# Editing a nanobody against ESAT-6

The target was the type VII secretion system (Wss) protein ESAT-6 from Rhizobiaceae.

Target sequence: MLTMDVHQSMGTFRDSVEAFGDAAMAETTRTDIDFDQASKTISALYDRCKTEIGRMSEAYSRRPWSIADHMACRQVADHSLVTLDAIYQGMRTALANWHGKD

Starting nanobody, numbered sequentially rather than by an antibody scheme: EVQLLESGGGEVQPGGSLRLSCAASGFTISTSFMSWYRQAPGKQREWVSTISRQGFTFYAESVKGRFTISRDNAKNTLYLQMSSLRAEDTAVYYCAKPRGDRLFSLRPDGNYWGQGTLVTVKP

Computed backbone of the complex, before any changes:
């Protein structure tokens, strides 16, 4: 039970970042793209995802898990935030470059 | 059937360059988002770069300015040109194609994967 609960919890961090990446990259596929609006949309998605990871991490900090399980969960959360930031910064650069080519 | 086959890995000195290739079959690479990932020993898999169907390129901050993702549609092949290599770039590099309608996936079951190619940057 605890082992399965920890694995499911760690999965929620990865799911959040995946949903952000998929939604943000979808903004680059629109034929009627407004670059200013796409940038604002991607920033809002980023802020929401970051807040969600923080809320989940706080909730999971109160679970009756071993120290090792808490550390493993924290490590996944931290890695997920690093991945989130990497995708977000990559998307901002891509949008700026595409706009500049028009 | 979708298959991805990486090549071009090897040993290189710091500051050196390598070009990785990913030969694709079973689909046309220009119709899909394609990505590179890497995994260093004892670490979690890390996203490196993505190229969109339209040819837009995205890079992780740690490789921006040093790595270039590209493709050759006539050869149905994805590339990663790596330059200014550092010890922290040592990893097995994988190319990935998302399954279904996905544009991006971090899940092992959300992508087709190649076998990986090892890049070692010597001290």
């Amino acid at each position: 039970m605890l082992t399965m609960d920890v694995h499911q919890s760690m999965g929620t961090f990865r799911d959040s970042v995946e949903a952000f990446g998929d939604a943000a990259m979808a903004e680059t596929t629109r034929t009627d793209i407004d670059f200013d609006q796409a940038s604002k949309t991607i920033s809002a998605l980023y802020d929401r995802c970051k807040t969600e990871i923080g809320r989940m991490s706080e909730a999971y900090s109160r679970r009756p898990w071993s120290i090792a399980d808490h550390m493993a969960c924290r490590q996944v959360a931290d890695h997920s935030l690093v991945t989130l930031d990497a995708i977000y910064q990559g998307m901002r650069t891509a949008l700026a470059n595409w706009h500049g080519k028009d | 059937e979708v298959q991805l086959l990486e090549s071009g890995g090897g040993e290189v000195q710091p500051g050196g360059s390598l070009r990785l290739s990913c030969a694709a079959s079973g689909f046309t690479i220009s119709t899909s988002f394609m990505s590179w990932y890497r995994q260093a020993p004892g670490k979690q898999r890390e996203w490196v770069s993505t190229i969109s169907r339209q040819g837009f390129t995205f890079y992780a901050e740690s490789v921006k300015g040093r790595f270039t993702i590209s493709r050759d549609n006539a050869k149905n092949t994805l590339y990663l040109q790596m330059s200014s290599l550092r010890a922290e770039d040592t990893a097995v590099y994988y190319c990935a194609k998302p399954r279904g309608d996905r544009l991006f996936s971090l899940r092992p079951d959300g992508n087709y994967w190649g076998q990986g190619t090892l890049v070692t940057v010597k001290p």

All structures and binding changes described here were computed predictions, not experimental observations.

## Round 1: G110R

The binder's G110, in CDR3, had no consistent contact with the target. With arginine in its place, the design scored about level with the start, which remained the baseline. R110 formed salt bridges with target D15 and E18, but the cost of ordering and desolvating a long side chain may have cancelled their benefit.

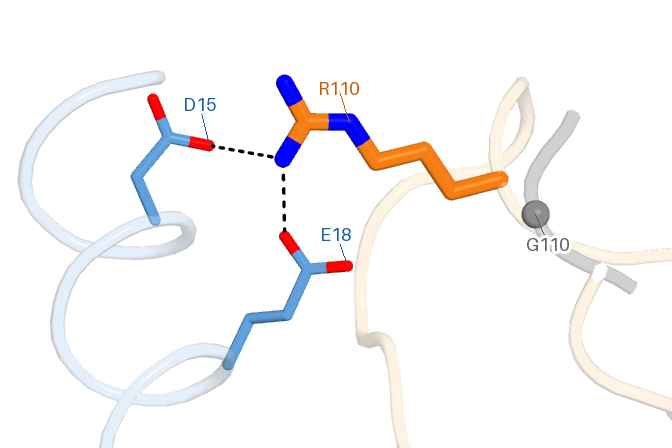
G110R near target D15 and E18, with the old residue in gray, the new side chain in orange and target residues in blue. Dashes in these pictures mark polar contacts in a single prediction; only those that persist from model to model count as bonds in the text.

## Round 2: Q54L/F104Y

In the binder's CDR2, Q54 rested against target T29. In CDR3, F104 lay against target G21, M25 and I87 and made a backbone hydrogen bond to D22. Predicted binding was far weaker with leucine and tyrosine at these positions, and both edits were dropped. The variant could not be placed reliably on the target. A hydroxyl may have suited the nonpolar patch around F104 poorly, but this round did not separate the edits.

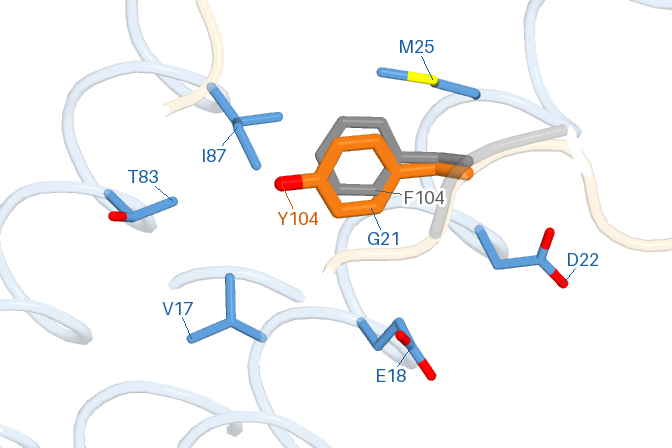
F104Y among target residues including G21, D22, M25 and I87.

## Round 3: Q54Y

Binder Q54, the neighbor of target T29, was next changed alone to tyrosine. The variant scored far below the baseline and was discarded. No dependable binding arrangement emerged, so it could only be inferred that a bulky, rigid ring fitted badly here.

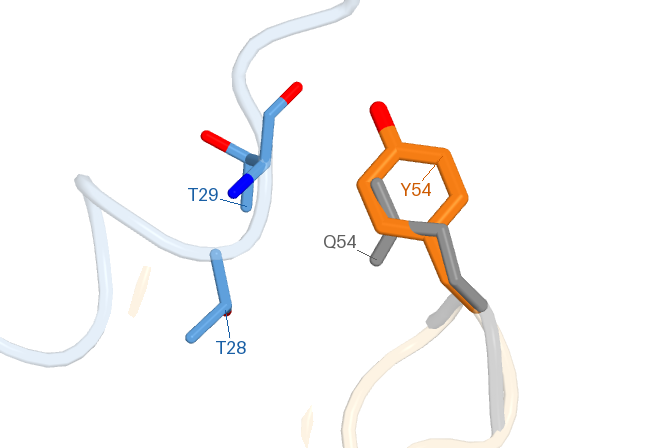
Q54Y, superimposed on the baseline pose, beside target T28 and T29.

## Round 4: F56Y/F104R

Two binder phenylalanines were replaced: F56 in CDR2, which touched target T28 and W98, and F104, which covered target G21, M25 and I87. The result was predicted to bind far worse, leaving the baseline unchanged. Its position on the target was uncertain. Burying arginine's charge against methionine and isoleucine was a plausible cause, although F56Y could have contributed.

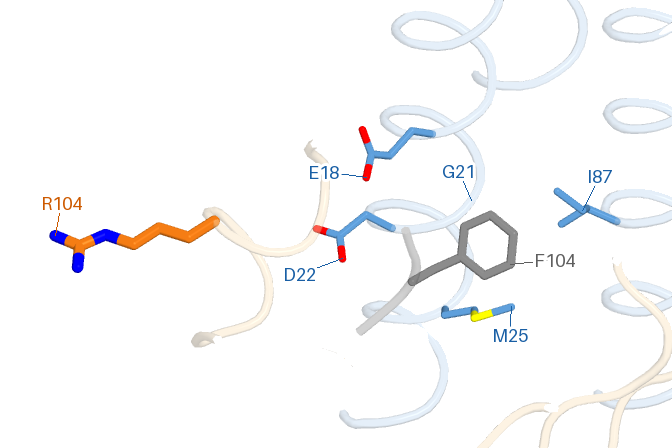
F104R, overlaid on the baseline pose, with target E18, G21, D22, M25 and I87.

## Round 5: R102Y/L103H

In the binder's CDR3, R102 only grazed target D22, while L103 made a backbone hydrogen bond to D22 and leaned on target A26. With tyrosine and histidine substituted, the design scored far below the baseline and was set aside. There was no trustworthy complex to inspect. Adjacent rings might have disturbed the loop, but neither edit could be singled out.

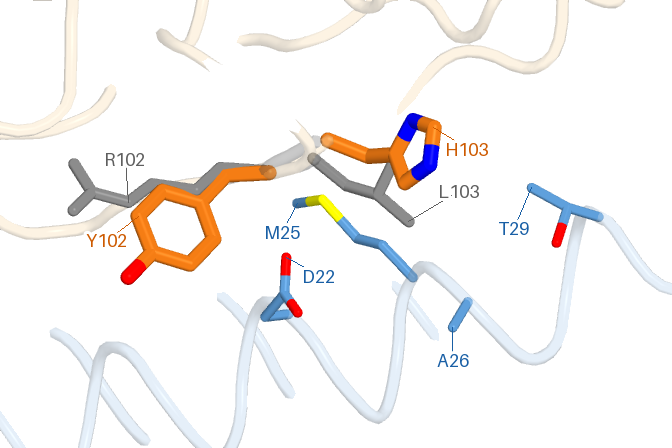
R102Y/L103H, placed on the baseline pose, near target D22, M25, A26 and T29.

## Round 6: Q54N/R107N

Asparagine replaced both binder Q54, beside target T29, and CDR3 residue R107, which formed a salt bridge with target D15 and lay along E18. Predicted binding was stronger, and this design became the baseline.

N54 hydrogen-bonded to the backbone of target T28, and N107 to target D15 and E18. Short amides may have supplied polar contacts with less loss of flexibility than the longer side chains, though the gain belonged to the pair.

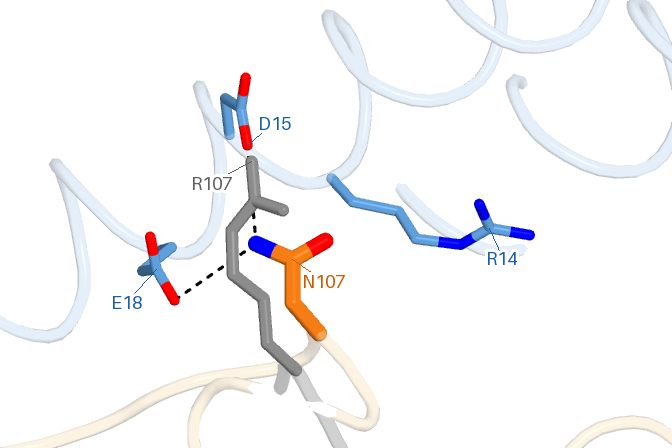
R107N beside target R14, D15 and E18.

## Round 7: L106Q/N107Y

These CDR3 edits replaced L106, which sat against target V17 and T83, and N107, which hydrogen-bonded to target D15 and E18. The variant was predicted to bind worse and was not kept.

Q106 made a hydrogen bond to target T83 and a backbone hydrogen bond to E18. Y107 lay against target R14 and E18 and hydrogen-bonded to D15 and the backbone of G11. Binder S105, however, lost its packing against E18. The new polar bonds perhaps failed to repay that loss and the removal of leucine's nonpolar surface.

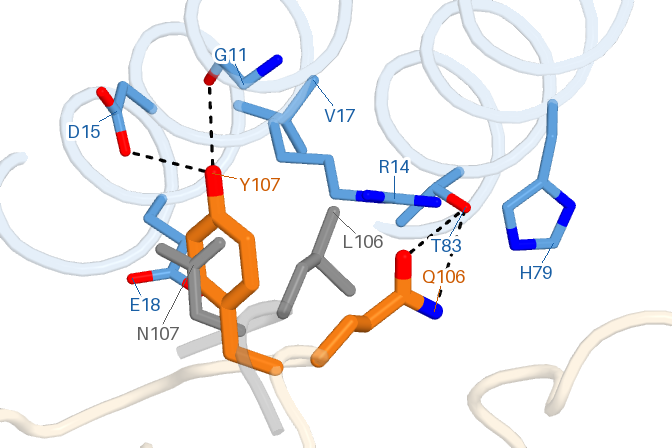
L106Q/N107Y with target residues including G11, R14, D15, V17, E18 and T83.

## Round 8: N54T/S105Y

Binder N54 bonded to the backbone of target T28, and S105, in CDR3, nestled against target E18 and hydrogen-bonded to it. Exchanging them for threonine and tyrosine made predicted binding far weaker, so the baseline stood. The complex was too uncertain to yield contacts. Tyrosine may have been too large for the serine's space, but N54T was not tested alone.

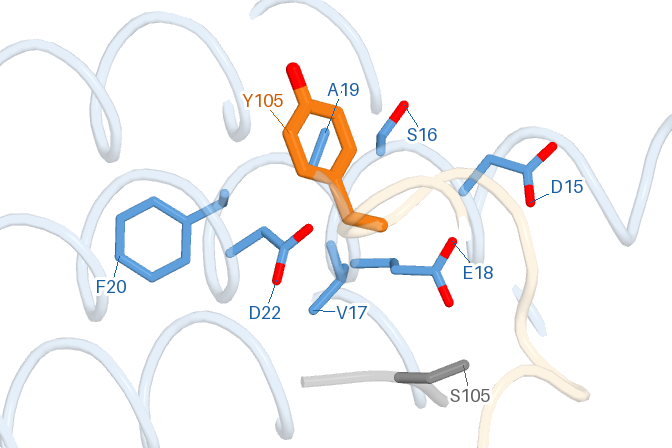
S105Y, superimposed on the baseline pose, near target residues including D15, E18, A19 and D22.

## Round 9: N54L

Leucine replaced binder N54, removing the amide that bonded to the backbone of target T28. Predicted binding was essentially unchanged, and N54 stayed. L54 settled against target T29 and T31, apparently trading a hydrogen bond for comparable packing. This tolerance cast suspicion on F104Y in round 2, although the baseline had since changed.

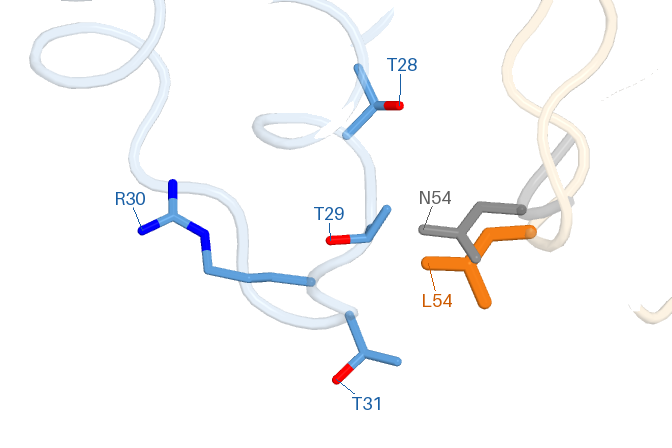
N54L beside target T28, T29, R30 and T31.

## Round 10: Y59L

The binder's CDR2 residue Y59 made only glancing contact with target A86 and G90. The leucine variant scored about the same as the baseline and was not adopted. L59 skimmed the same residues, suggesting that this position contributed little to the interface.

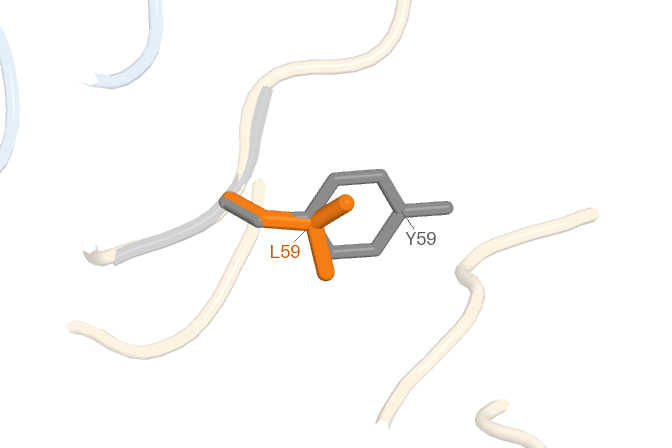
Y59L, with no target residue near enough to be drawn.

## Round 11: N54Y

Binder N54, still bonded to the backbone of target T28, was changed to tyrosine. This design was predicted to bind far worse and was dropped. As in round 3, it found no reliable placement. Since glutamine, asparagine and leucine were all accommodated, the ring's size or shape seemed a likelier problem than a lost hydrogen bond.

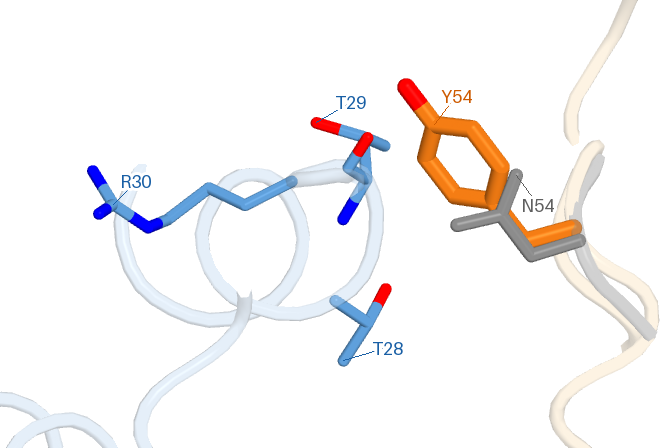
N54Y, overlaid on the baseline pose, with target T28, T29 and R30.

## Round 12: P108D

P108, in the binder's CDR3, had no persistent partner on the target. With aspartate there, the design scored above the baseline and replaced it. D108 had no persistent partner either, so its contacts did not explain the gain. Removing proline's backbone constraint may have let neighboring loop residues settle more favorably.

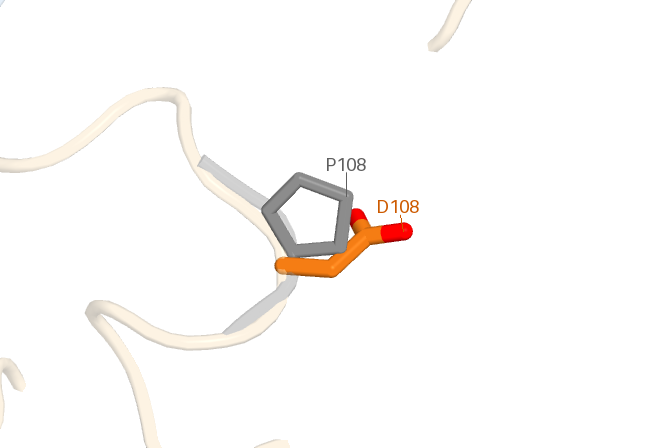
P108D, with no target residue within drawing range.

## Round 13: F56L/N107Y

In this baseline, binder F56 touched target T28, F35 and W98, and binder N107 hydrogen-bonded to target D15 and E18. Predicted binding was weaker with leucine and tyrosine, and neither was retained.

L56 contacted target T28, A94 and W98 but not F35, while Y107 repeated its contacts from round 7. Binder K64 gained contact with target T93, and binder L106 a backbone hydrogen bond to target E18. Against this, binder R102 lost a salt bridge to target D22, and S105 again lost its packing against E18. The recurrence suggested that Y107 displaced its neighbors, though that edit was never isolated.

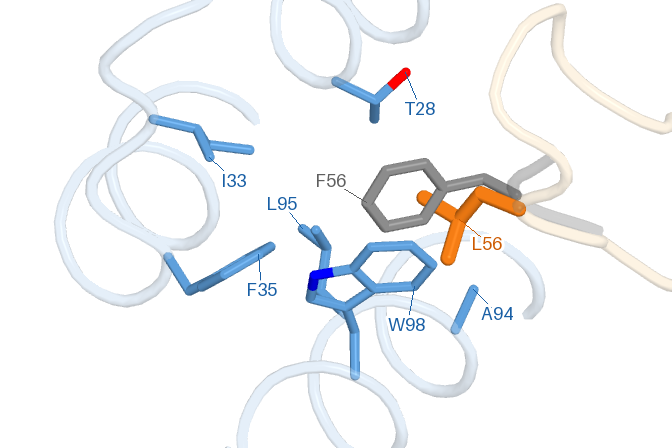
F56L among target residues including T28, F35, A94 and W98.

## Round 14: R102Y

By now, binder R102 lay along target E18 and formed salt bridges with E18 and D22. Tyrosine at this position scored far below the baseline, so arginine stayed. Y102 still touched E18 but could form neither salt bridge. Positive charge therefore appeared to matter more than packing alone at this acidic patch.

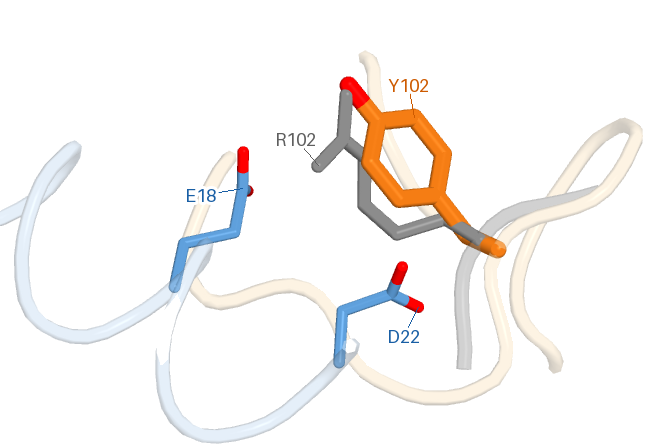
R102Y beside target E18 and D22.

## Round 15: F33N

F33, in the binder's CDR1, rested on target M25 and T29. The asparagine variant was predicted to bind better and became the baseline.

N33 made no lasting target contact, and the binder shifted. Its W47 gained contact with target T83, and its F56 with target M25 and M91. Meanwhile, binder Q44 and R45 lost their contacts with target H79, and binder T50 left target M25. Removing the ring may have allowed the remaining aromatic residues to seat better.

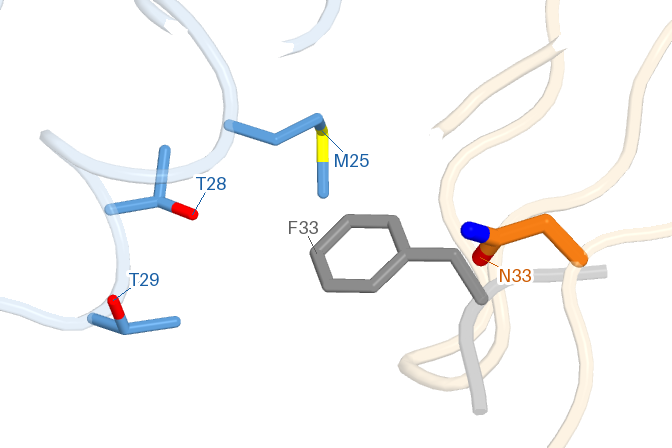
F33N near target M25, T28 and T29.

## Round 16: N107Q

Binder N107, now hydrogen-bonded to target E18, was lengthened to glutamine. Predicted binding hardly moved, and asparagine was retained. Q107 instead touched target R14 and hydrogen-bonded to D15, apparently an even exchange of one acidic partner for another.

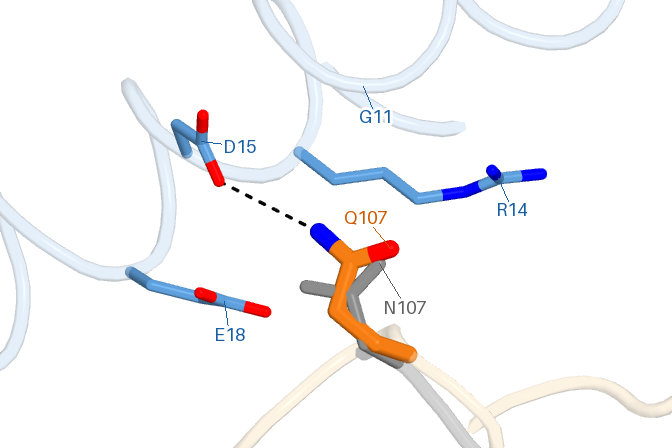
N107Q with target G11, R14, D15 and E18.

## Round 17: F58L/L106R

The binder's CDR2 residue F58 covered target I87, G90 and M91. Binder L106 touched target R14, V17 and T83 and made a backbone hydrogen bond to E18. The double edit was predicted to bind far worse and was rejected.

L58 no longer reached I87. R106 kept the backbone bond but lost V17 and T83, and brought its positive charge close to R14. Binder N54 gained a hydrogen bond to target T28, but binder W47, F56 and N107 lost contacts with target I87, M25 and E18, respectively. Charge repulsion and poorer nonpolar packing could both have contributed.

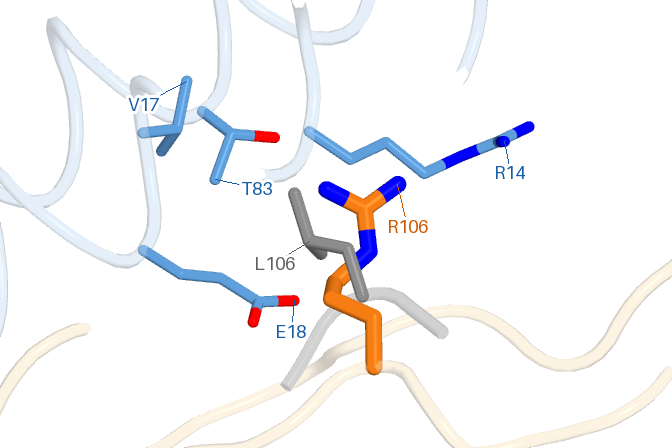
L106R among target R14, V17, E18 and T83.

## Round 18: S105Y/L106N

These edits replaced binder S105, hydrogen-bonded to target E18, and binder L106, seated against target R14, V17 and T83. The variant scored far below the baseline and was not carried forward.

Y105 only brushed E18, and binder N107 also lost its bond to that residue. N106 kept the R14 contact and the backbone bond to E18 but missed V17 and T83. Either the broken hydrogen bonds or the lost packing might have accounted for the decline.

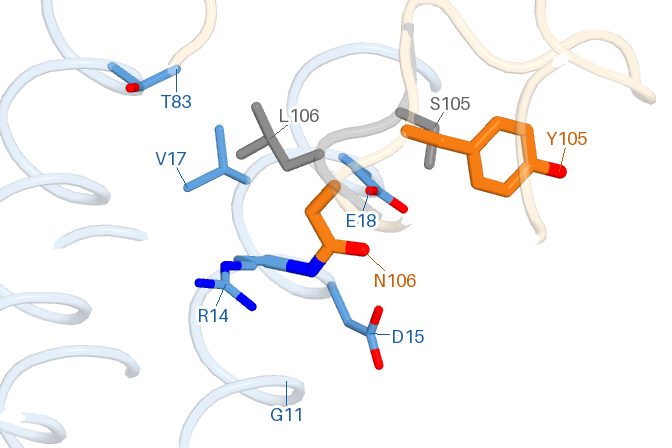
S105Y/L106N with target residues including R14, V17, E18 and T83.

## The resulting design

The best design carried F33N/Q54N/R107N/P108D and was predicted to bind far better than the start, with a confidently modelled interface.

Final sequence: EVQLLESGGGEVQPGGSLRLSCAASGFTISTSNMSWYRQAPGKQREWVSTISRNGFTFYAESVKGRFTISRDNAKNTLYLQMSSLRAEDTAVYYCAKPRGDRLFSLNDDGNYWGQGTLVTVKP

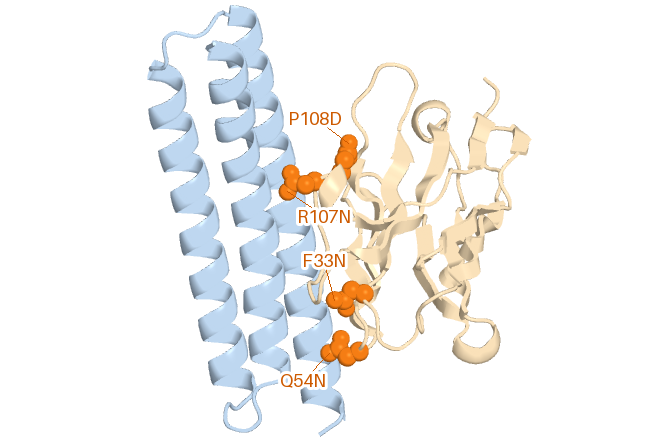
The final complex, with the target in pale blue, the binder in pale orange and side chains that differ from the start as orange spheres.

## What this target wanted from a binder

The predictions favored nonpolar coverage of the target's helical surface around M25, T83, A86, I87, M91 and A94. Binder W47, F56, F58 and F104 supplied aromatic rings there, helped by L103 and S52 against target M25, while binder L106 reached target V17 and T83.

At the target's acidic E18 and D22, they favored a positive charge at binder 102, a small hydrogen-bonding side chain at 105 and an amide at 107, supported by backbone bonds involving 103 and 106. Elsewhere in the binder, asparagine or leucine suited 54, and N33 and D108 were preferred to the original residues despite lacking regular target contacts. Extra salt bridges from 110 brought no predicted gain.

The clearest things to avoid in the binder were tyrosine at 54 and trading the charge at 102 for tyrosine. Less certainly, because the edits came in pairs, the predictions also disfavored tyrosine at 105 or 107, shrinking F56 or F58 to leucine, and adding polarity or charge at 103, 104 or 106, including a positive charge beside target R14.